A phenylalanine near the end of a helix, with a leucine beside it and arginines close by, marks the binding site on the target, YunG from Alphaproteobacteria. A 77-residue minibinder meets this site through its first and third helices. All structures and outcomes here are computed, and none is an experimental measurement.

Target sequence: MMALALNELEGRLKSAWSVETATTWTRDNPALGQCSVTALVVNDLLGGRILKTRVGPNYHFYNLIDDTRIDLTSSQFGGQIAYEDLPASRDDAFGDTTFKQYQALRRALFLETHSAGCCSFPTLG

Starting binder: QTLEEMYEDSIEFARDLGKKYGLEKEFERLYKKYSKKVEKVINNKKYSDKEKYKKVEDLMSPMQAQLIQPVLKKMAQ

Here is the predicted structure of the unmutated complex.
Amino acid sequence: MMALALNELEGRLKSAWSVETATTWTRDNPALGQCSVTALVVNDLLGGRILKTRVGPNYHFYNLIDDTRIDLTSSQFGGQIAYEDLPASRDDAFGDTTFKQYQALRRALFLETHSAGCCSFPTLG
Amino acid sequence: QTLEEMYEDSIEFARDLGKKYGLEKEFERLYKKYSKKVEKVINNKKYSDKEKYKKVEDLMSPMQAQLIQPVLKKMAQ
């Protein structure tokens, strides 16, 4: 197992998600739209495979690590979803996000402190 | 995102990791190694722009992974 506990990673992700990692982010649903970028970063950290399932018109991405399904963005949904556990590649997940958004999540996870200042960035274009 | 923007952002991320986690020497070694590989890709006239972008992207992933692994150990402490 990686040295970083999964529950700690989940907490760090919730603090790291923002409009910079997916334009659909809101305070009330911070995981919304974050599934592909999160699956990519979790794959970086913990290895394993990326999986996908259909949710409405879109694919939802998540991880398979040591034969265990890990879906850290399931909170975006209002109820339970059906998991088809279809194989997916990193290229599949990058079709649903951008390198810029992926790098933004990695910066937020590894380079930003979770002080109040980080959470209250001024809006600059 | 242009190839230049992606490459510069990738290098700055790695540099910033090195600064924050005391891995400056590791960053400099990796930067020296990978900048030579990127230069060869960019200067290869047989590659299309899409091929250059993908090949540089594929080089940045292992470079950054070599910094992220020791960072994970420091974060767990």
């Amino acid at each position: 197992m990686m040295a970083l506990a999964l529950n700690e990673l989940e907490g760090r992700l919730k603090s790291a998600w923002s409009v910079e990692t997916a334009t659909t982010w809101t305070r009330d649903n911070p995981a919304l739209g974050q599934c592909s970028v999160t699956a990519l970063v979790v794959n970086d950290l913990l290895g394993g495979r990326i999986l996908k399932t259909r949710v409405g018109p879109n694919y939802h991405f998540y991880n398979l690590i040591d034969d265990t399904r890990i879906d850290l963005t399931s909170s975006q949904f209002g109820g339970q979803i059906a998991y088809e556990d279809l194989p997916a590649s990193r290229d599949d997940a990058f079709g649903d996000t951008t390198f810029k958004q992926y790098q933004a999540l990695r910066r937020a996870l590894f380079l930003e402190t979770h002080s109040a200042g980080c959470c209250s960035f001024p809006t600059l274009g | 995102q242009t190839l230049e923007e992606m490459y510069e952002d990738s290098i700055e991320f790695a540099r910033d990791l090195g600064k924050k986690y005391g891995l400056e020497k590791e960053f400099e070694r990796l930067y020296k190694k990978y900048s030579k590989k990127v230069e060869k890709v960019i200067n290869n006239k047989k590659y299309s722009d899409k091929e250059k972008y993908k090949k540089v992207e594929d080089l940045m992933s292992p470079m950054q992974a070599q910094l992220i692994q020791p960072v994970l150990k420091k974060m767990a402490q």

That phenylalanine is target F110, surrounded by binder L17, I68, V71 and M75. Binder F13 rests against target Q103, R106, R107 and L111, while binder M6 and E57 reach target F99. Each trial alters the parent, meaning the best design so far.

## Trial 1: positions 17 and 72

L17->F + L72->P is predicted to destabilize the complex severely. In the parent, L17 lies against target F110 and L111, and L72 against target L45, but the variant cannot be placed reliably. Proline may disrupt helix 3, or the larger ring may crowd its neighbours. Neither edit is kept.

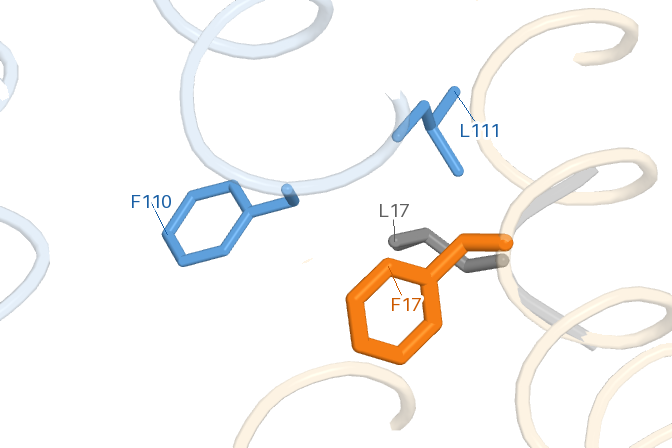
L17->F, overlaid on the parent's pose, with the old side chain gray, the new one orange and target F110 and L111 blue. The close-ups each come from a single predicted structure, whose polar contacts are dashed; only those that persist from model to model count as bonds in the text.

## Trial 2: positions 13 and 20

With F13->Y + K20->Y, predicted affinity falls sharply. No dependable binding geometry emerges. Tyrosine may push a hydroxyl into the space around F13, and at position 20 it removes the amine that can hydrogen-bond to the backbone of target L111.

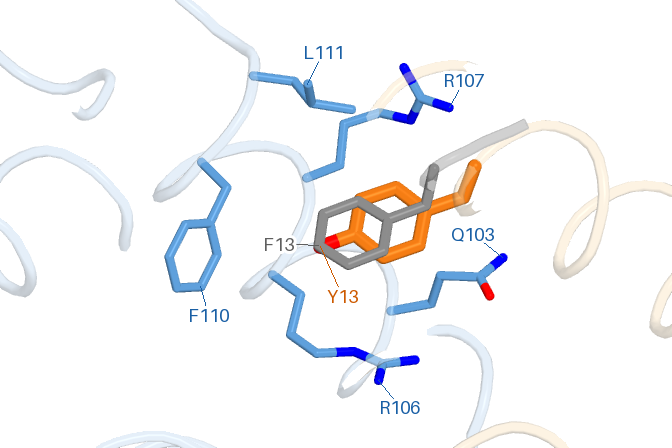
F13->Y among target Q103, R106, R107, F110 and L111.

## Trial 3: positions 9 and 61

D9->E + S61->N gives a predicted gain, and both edits are kept. On helix 1, D9 only grazes target Q103 and R107, whereas glutamate, one methylene longer, settles against target F99 and Q103. N61, like the serine before it, makes no lasting target contact. Longer reach is a plausible cause, although the edits are not tested separately.

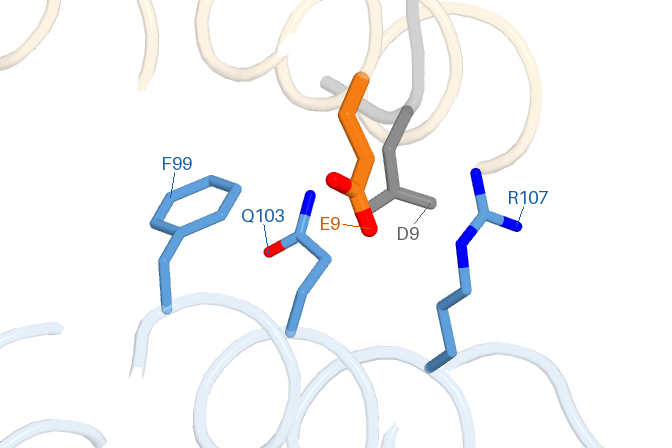
D9->E beside target F99, Q103 and R107.

## Trial 4: positions 6 and 68

The modelled interface deteriorates under M6->T + I68->M. T6 still meets target F99, and M68 lies against target L45 and F110, where this parent's isoleucine only brushes L45. However, binder E9 loses its packing with target Q103, and binder F13 with target F110. The added contact on helix 3 may come at the expense of helix 1.

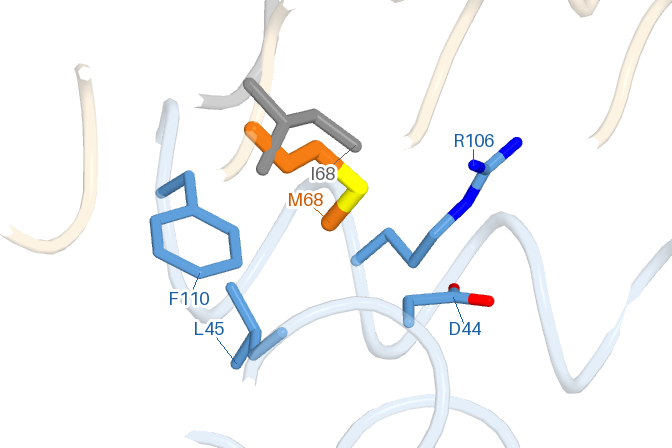
I68->M with target D44, L45, R106 and F110.

## Trial 5: positions 29 and 57

R29->K + E57->F is predicted to stabilize the complex, and the variant becomes the parent. E57 holds a negative charge near target D91, while F57 nestles against target F94 and F99. Binder K54 also gains a salt bridge to D91. Position 29, on helix 2, has no steady partner on the target, so trading repulsion for aromatic packing is the likelier explanation.

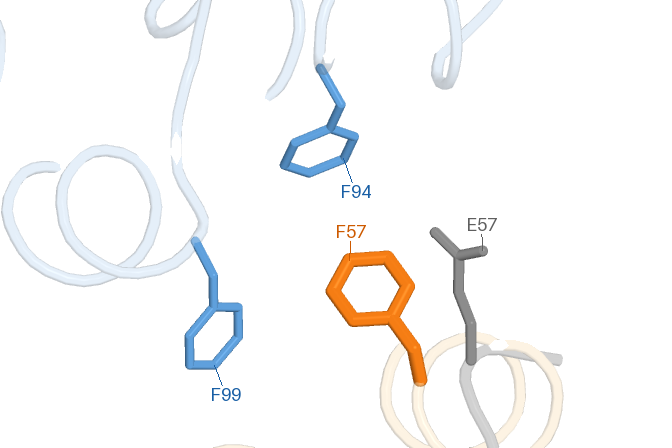
E57->F near target F94 and F99, with the old binder superimposed on the new pose.

## Trial 6: positions 1 and 16

Q1->D + D16->E leaves predicted affinity about level, and the parent stays. Either acid at position 16 pairs with target R107 and touches target L111. At the binder's N terminus, D1 largely gives up the contact of Q1 with target F99 and K100, while binder V71 picks up target F110.

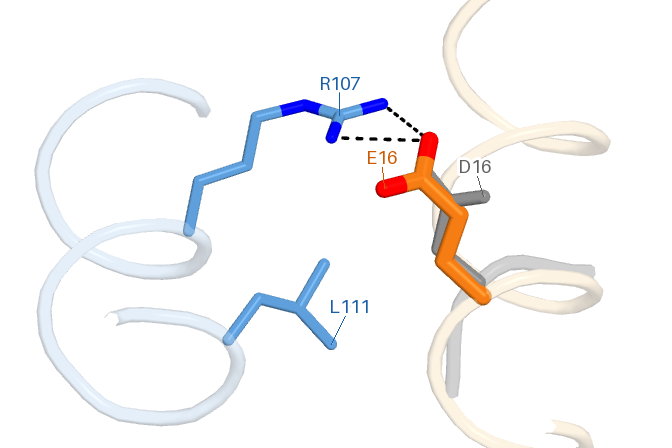
D16->E beside target R107 and L111.

## Trial 7: positions 13 and 54

A large predicted loss follows F13->Q + K54->R. The parent's F13 lies against target R106, R107, F110 and L111, and its K54 pairs with target D91, but the variant's placement is uncertain. Since arginine preserves the positive charge, suspicion falls mainly on the missing ring.

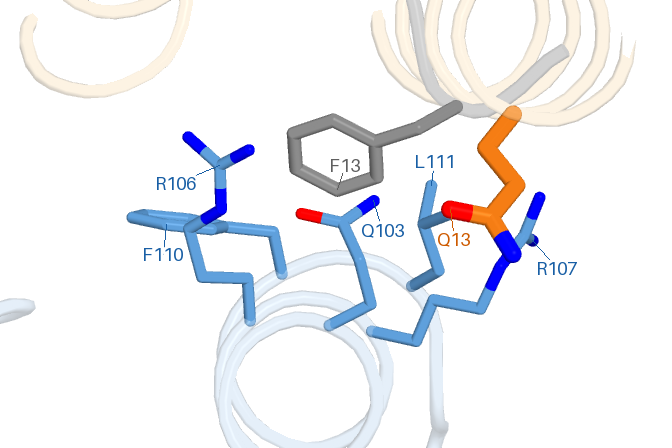
F13->Q, overlaid on the parent's pose, with target R106, R107, F110 and L111.

## Trial 8: positions 16 and 65

The modelled interface improves with D16->E + A65->I, and both edits are carried forward. E16 retains the contacts with target R107 and L111. On helix 3, isoleucine reaches target D44, where alanine has no steady contact, and binder N61 now hydrogen-bonds to target Y102 and R106. Because D16->E also appears in the neutral trial 6, the added bulk at 65 probably matters more, perhaps by seating helix 3 better.

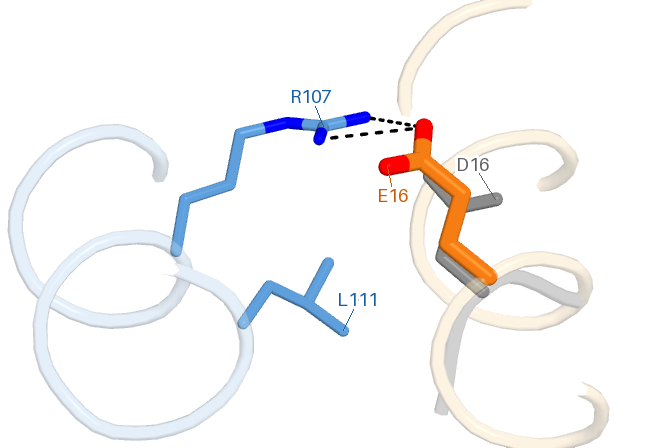
D16->E with target R107 and L111.

## Trial 9: positions 9 and 75

E9->A + M75->V is roughly equal to the parent by the score and is not adopted. A9 loses the salt bridge that E9 now makes with target R107, but still touches target F99 and bonds to target Q103 through its own backbone. V75 keeps target R12 and exchanges target F110 for E8. Neither lost contact appears indispensable.

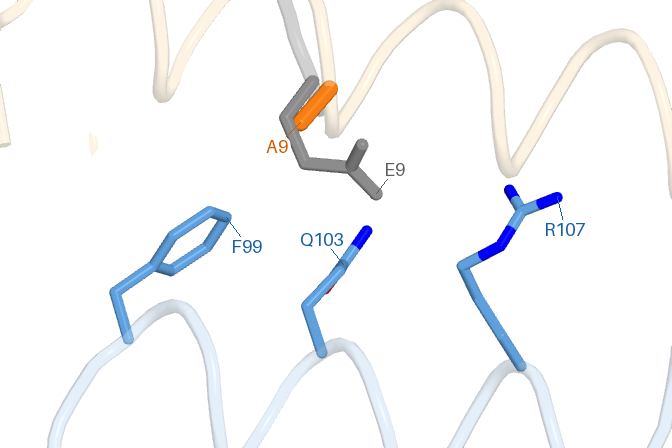
E9->A facing target F99, Q103 and R107.

## Trial 10: positions 13 and 73

Predicted affinity falls steeply with F13->E + K73->L. The variant finds no convincing position on the target. K73 only skims target A3, so the likelier cause is replacing the packed ring at 13 with a carboxylate. Nearby target R106 and R107 might seem to invite an acid, but their long side chains also offer a surface for packing.

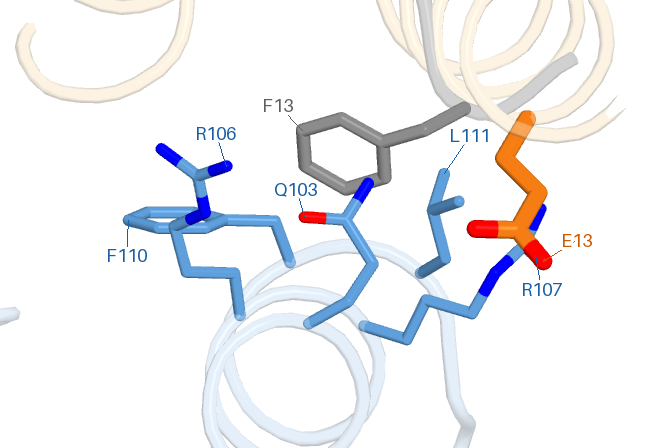
F13->E, overlaid on the parent's pose, near target R106, R107 and L111.

## Trial 11: positions 12 and 68

E12->D + I68->F is far inferior by the score. The shorter acid loses a faint contact with target R107. I68 rests on target F110, whereas F68 lies against target D44 and L45. Binder L17 also loses its packing with target L111, and binder N61 its hold on target Y102, suggesting that the bulky ring shifts the binder.

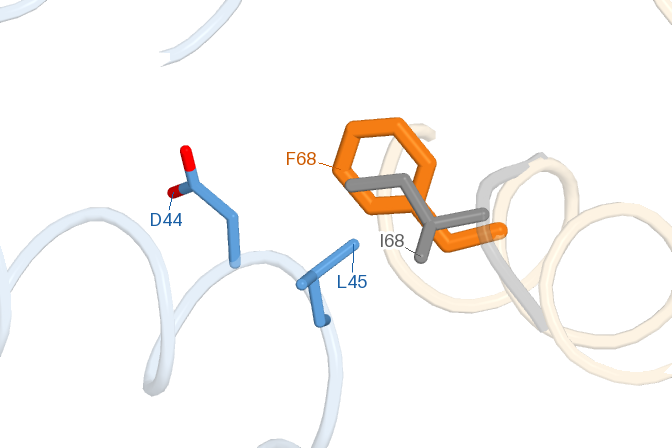
I68->F beside target D44 and L45, with the old binder superimposed on the new pose.

## Trial 12: positions 20 and 64

K20->Y + Q64->E brings a predicted loss. Y20 still touches target L111 but lacks the lysine's hydrogen bond to the backbone of target F110. E64 trades a hydrogen bond to target Q103 for a salt bridge to target R106, while binder N61 loses its own bond to that arginine. The new charge pair may simply displace useful contacts.

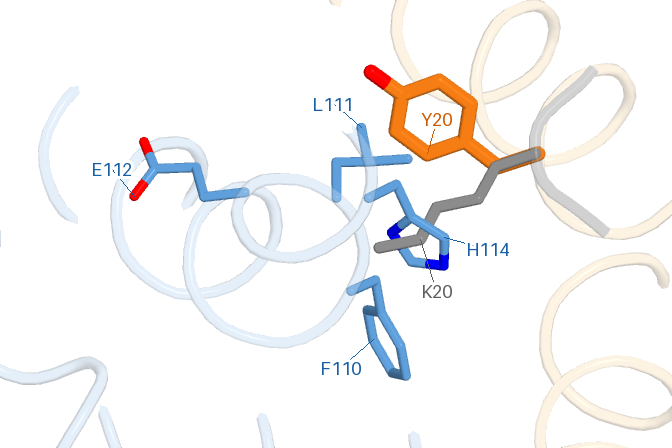
K20->Y with target F110, L111, E112 and H114.

## Trial 13: positions 1 and 12

Under Q1->L + E12->F, the modelled interface deteriorates markedly. L1 gains packing against target F99 and K100, but F12 finds no steady partner, and binder E16 loses its salt bridge to target R107. Although E12 hardly contacts R107, its charge may help hold that arginine in place.

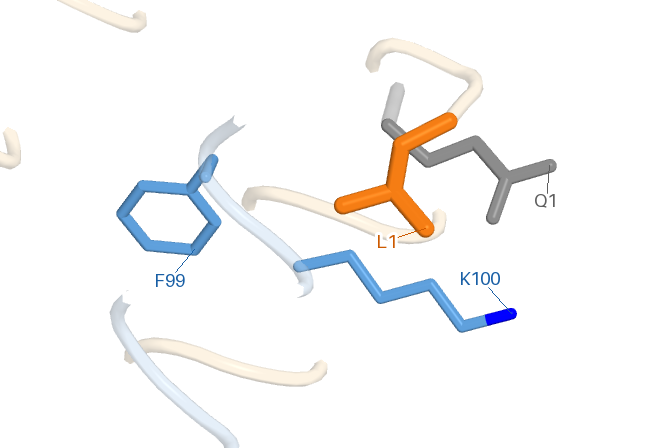
Q1->L next to target F99 and K100.

## Trial 14: positions 10 and 13

S10->N + F13->L is predicted to destabilize the complex strongly. N10 turns marginal contacts into packing with target F99 and a hydrogen bond to target Q103. L13 keeps target R107 and L111 but swaps R106 for Q103, and binder E9 loses its packing and its salt bridge. Leucine may fill the ring's space poorly, or N10 may displace E9.

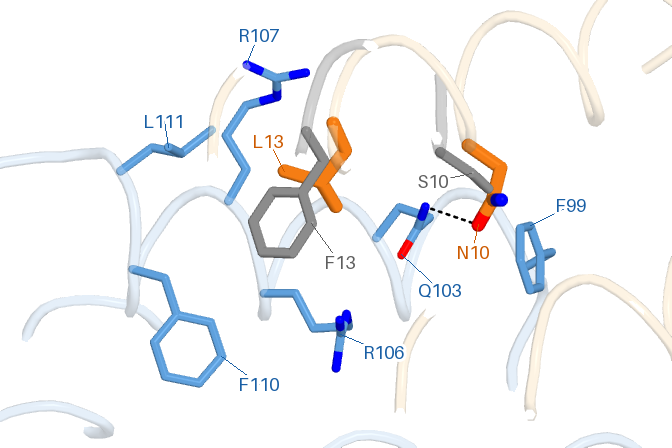
S10->N + F13->L with target F99, Q103, R106, R107 and L111.

## Trial 15: positions 9 and 17

E9->V + L17->M produces a heavy predicted loss. Without a trustworthy model of the variant complex, the contacts cannot explain it. Alanine is tolerated at position 9 in trial 9, so losing the charge seems insufficient. Valine's poor fit to helices may contribute, as may methionine's different shape against target F110 and L111.

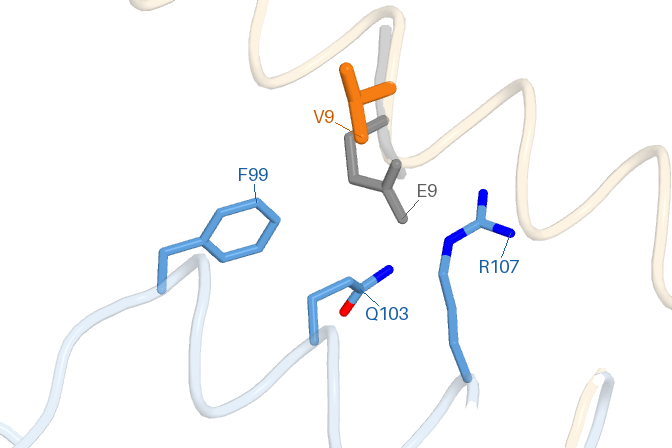
E9->V, overlaid on the parent's pose, with target F99, Q103 and R107.

## Trial 16: positions 17 and 21

With L17->A + Y21->F, predicted affinity falls a long way. Alanine loses target F110 and scarcely reaches target L111, while F21 lacks the hydroxyl that bonds to the F110 backbone. Both edits probably loosen the grip on this end of the target helix, and their shares cannot be separated.

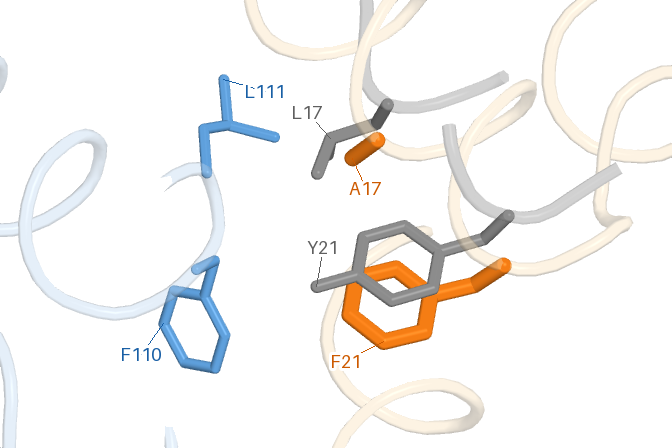
L17->A + Y21->F beside target F110 and L111.

## The resulting design

The best design is the variant from trial 8, far superior to the start by the score and with a confidently predicted interface. It carries D9->E + D16->E + R29->K + E57->F + S61->N + A65->I.

Final binder: QTLEEMYEESIEFARELGKKYGLEKEFEKLYKKYSKKVEKVINNKKYSDKEKYKKVFDLMNPMQIQLIQPVLKKMAQ

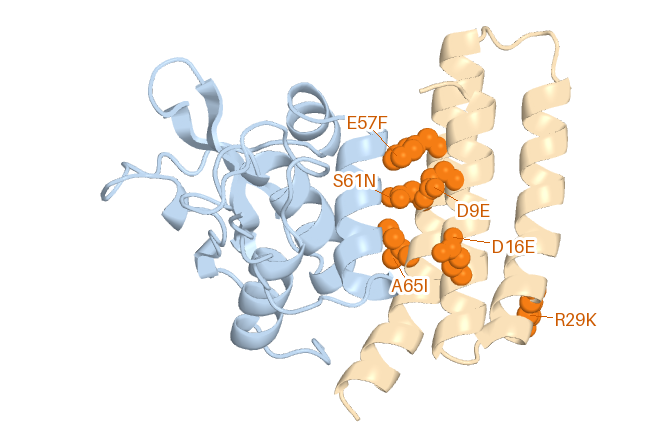
The final complex, with the target pale blue, the binder pale orange and the side chains changed from the start as orange spheres.

The predictions favor a binder that encloses target F110 and L111 with aliphatic side chains, notably L17, I68 and L72, while its K20 and Y21 donate hydrogen bonds to the target backbone. Phenylalanine is favored at binder position 13, since every variant replacing it suffers a large predicted loss, although each carries a second edit. Acids on helix 1 suit target R107, with either aspartate or glutamate serving at 16. Along helix 3, the favored side chains are an aromatic at 57 for target F94 and F99, neutral amides at 61 and 64 for target Y102, Q103 and R106, and isoleucine at 65 against target D44.

Judging from paired edits, the predictions argue against an acid beside target D91, proline in helix 3, an aromatic ring at binder position 12, 20 or 68, and any reshaping of L17. They favor new contacts that leave the fit around target R107, F110 and L111 largely intact.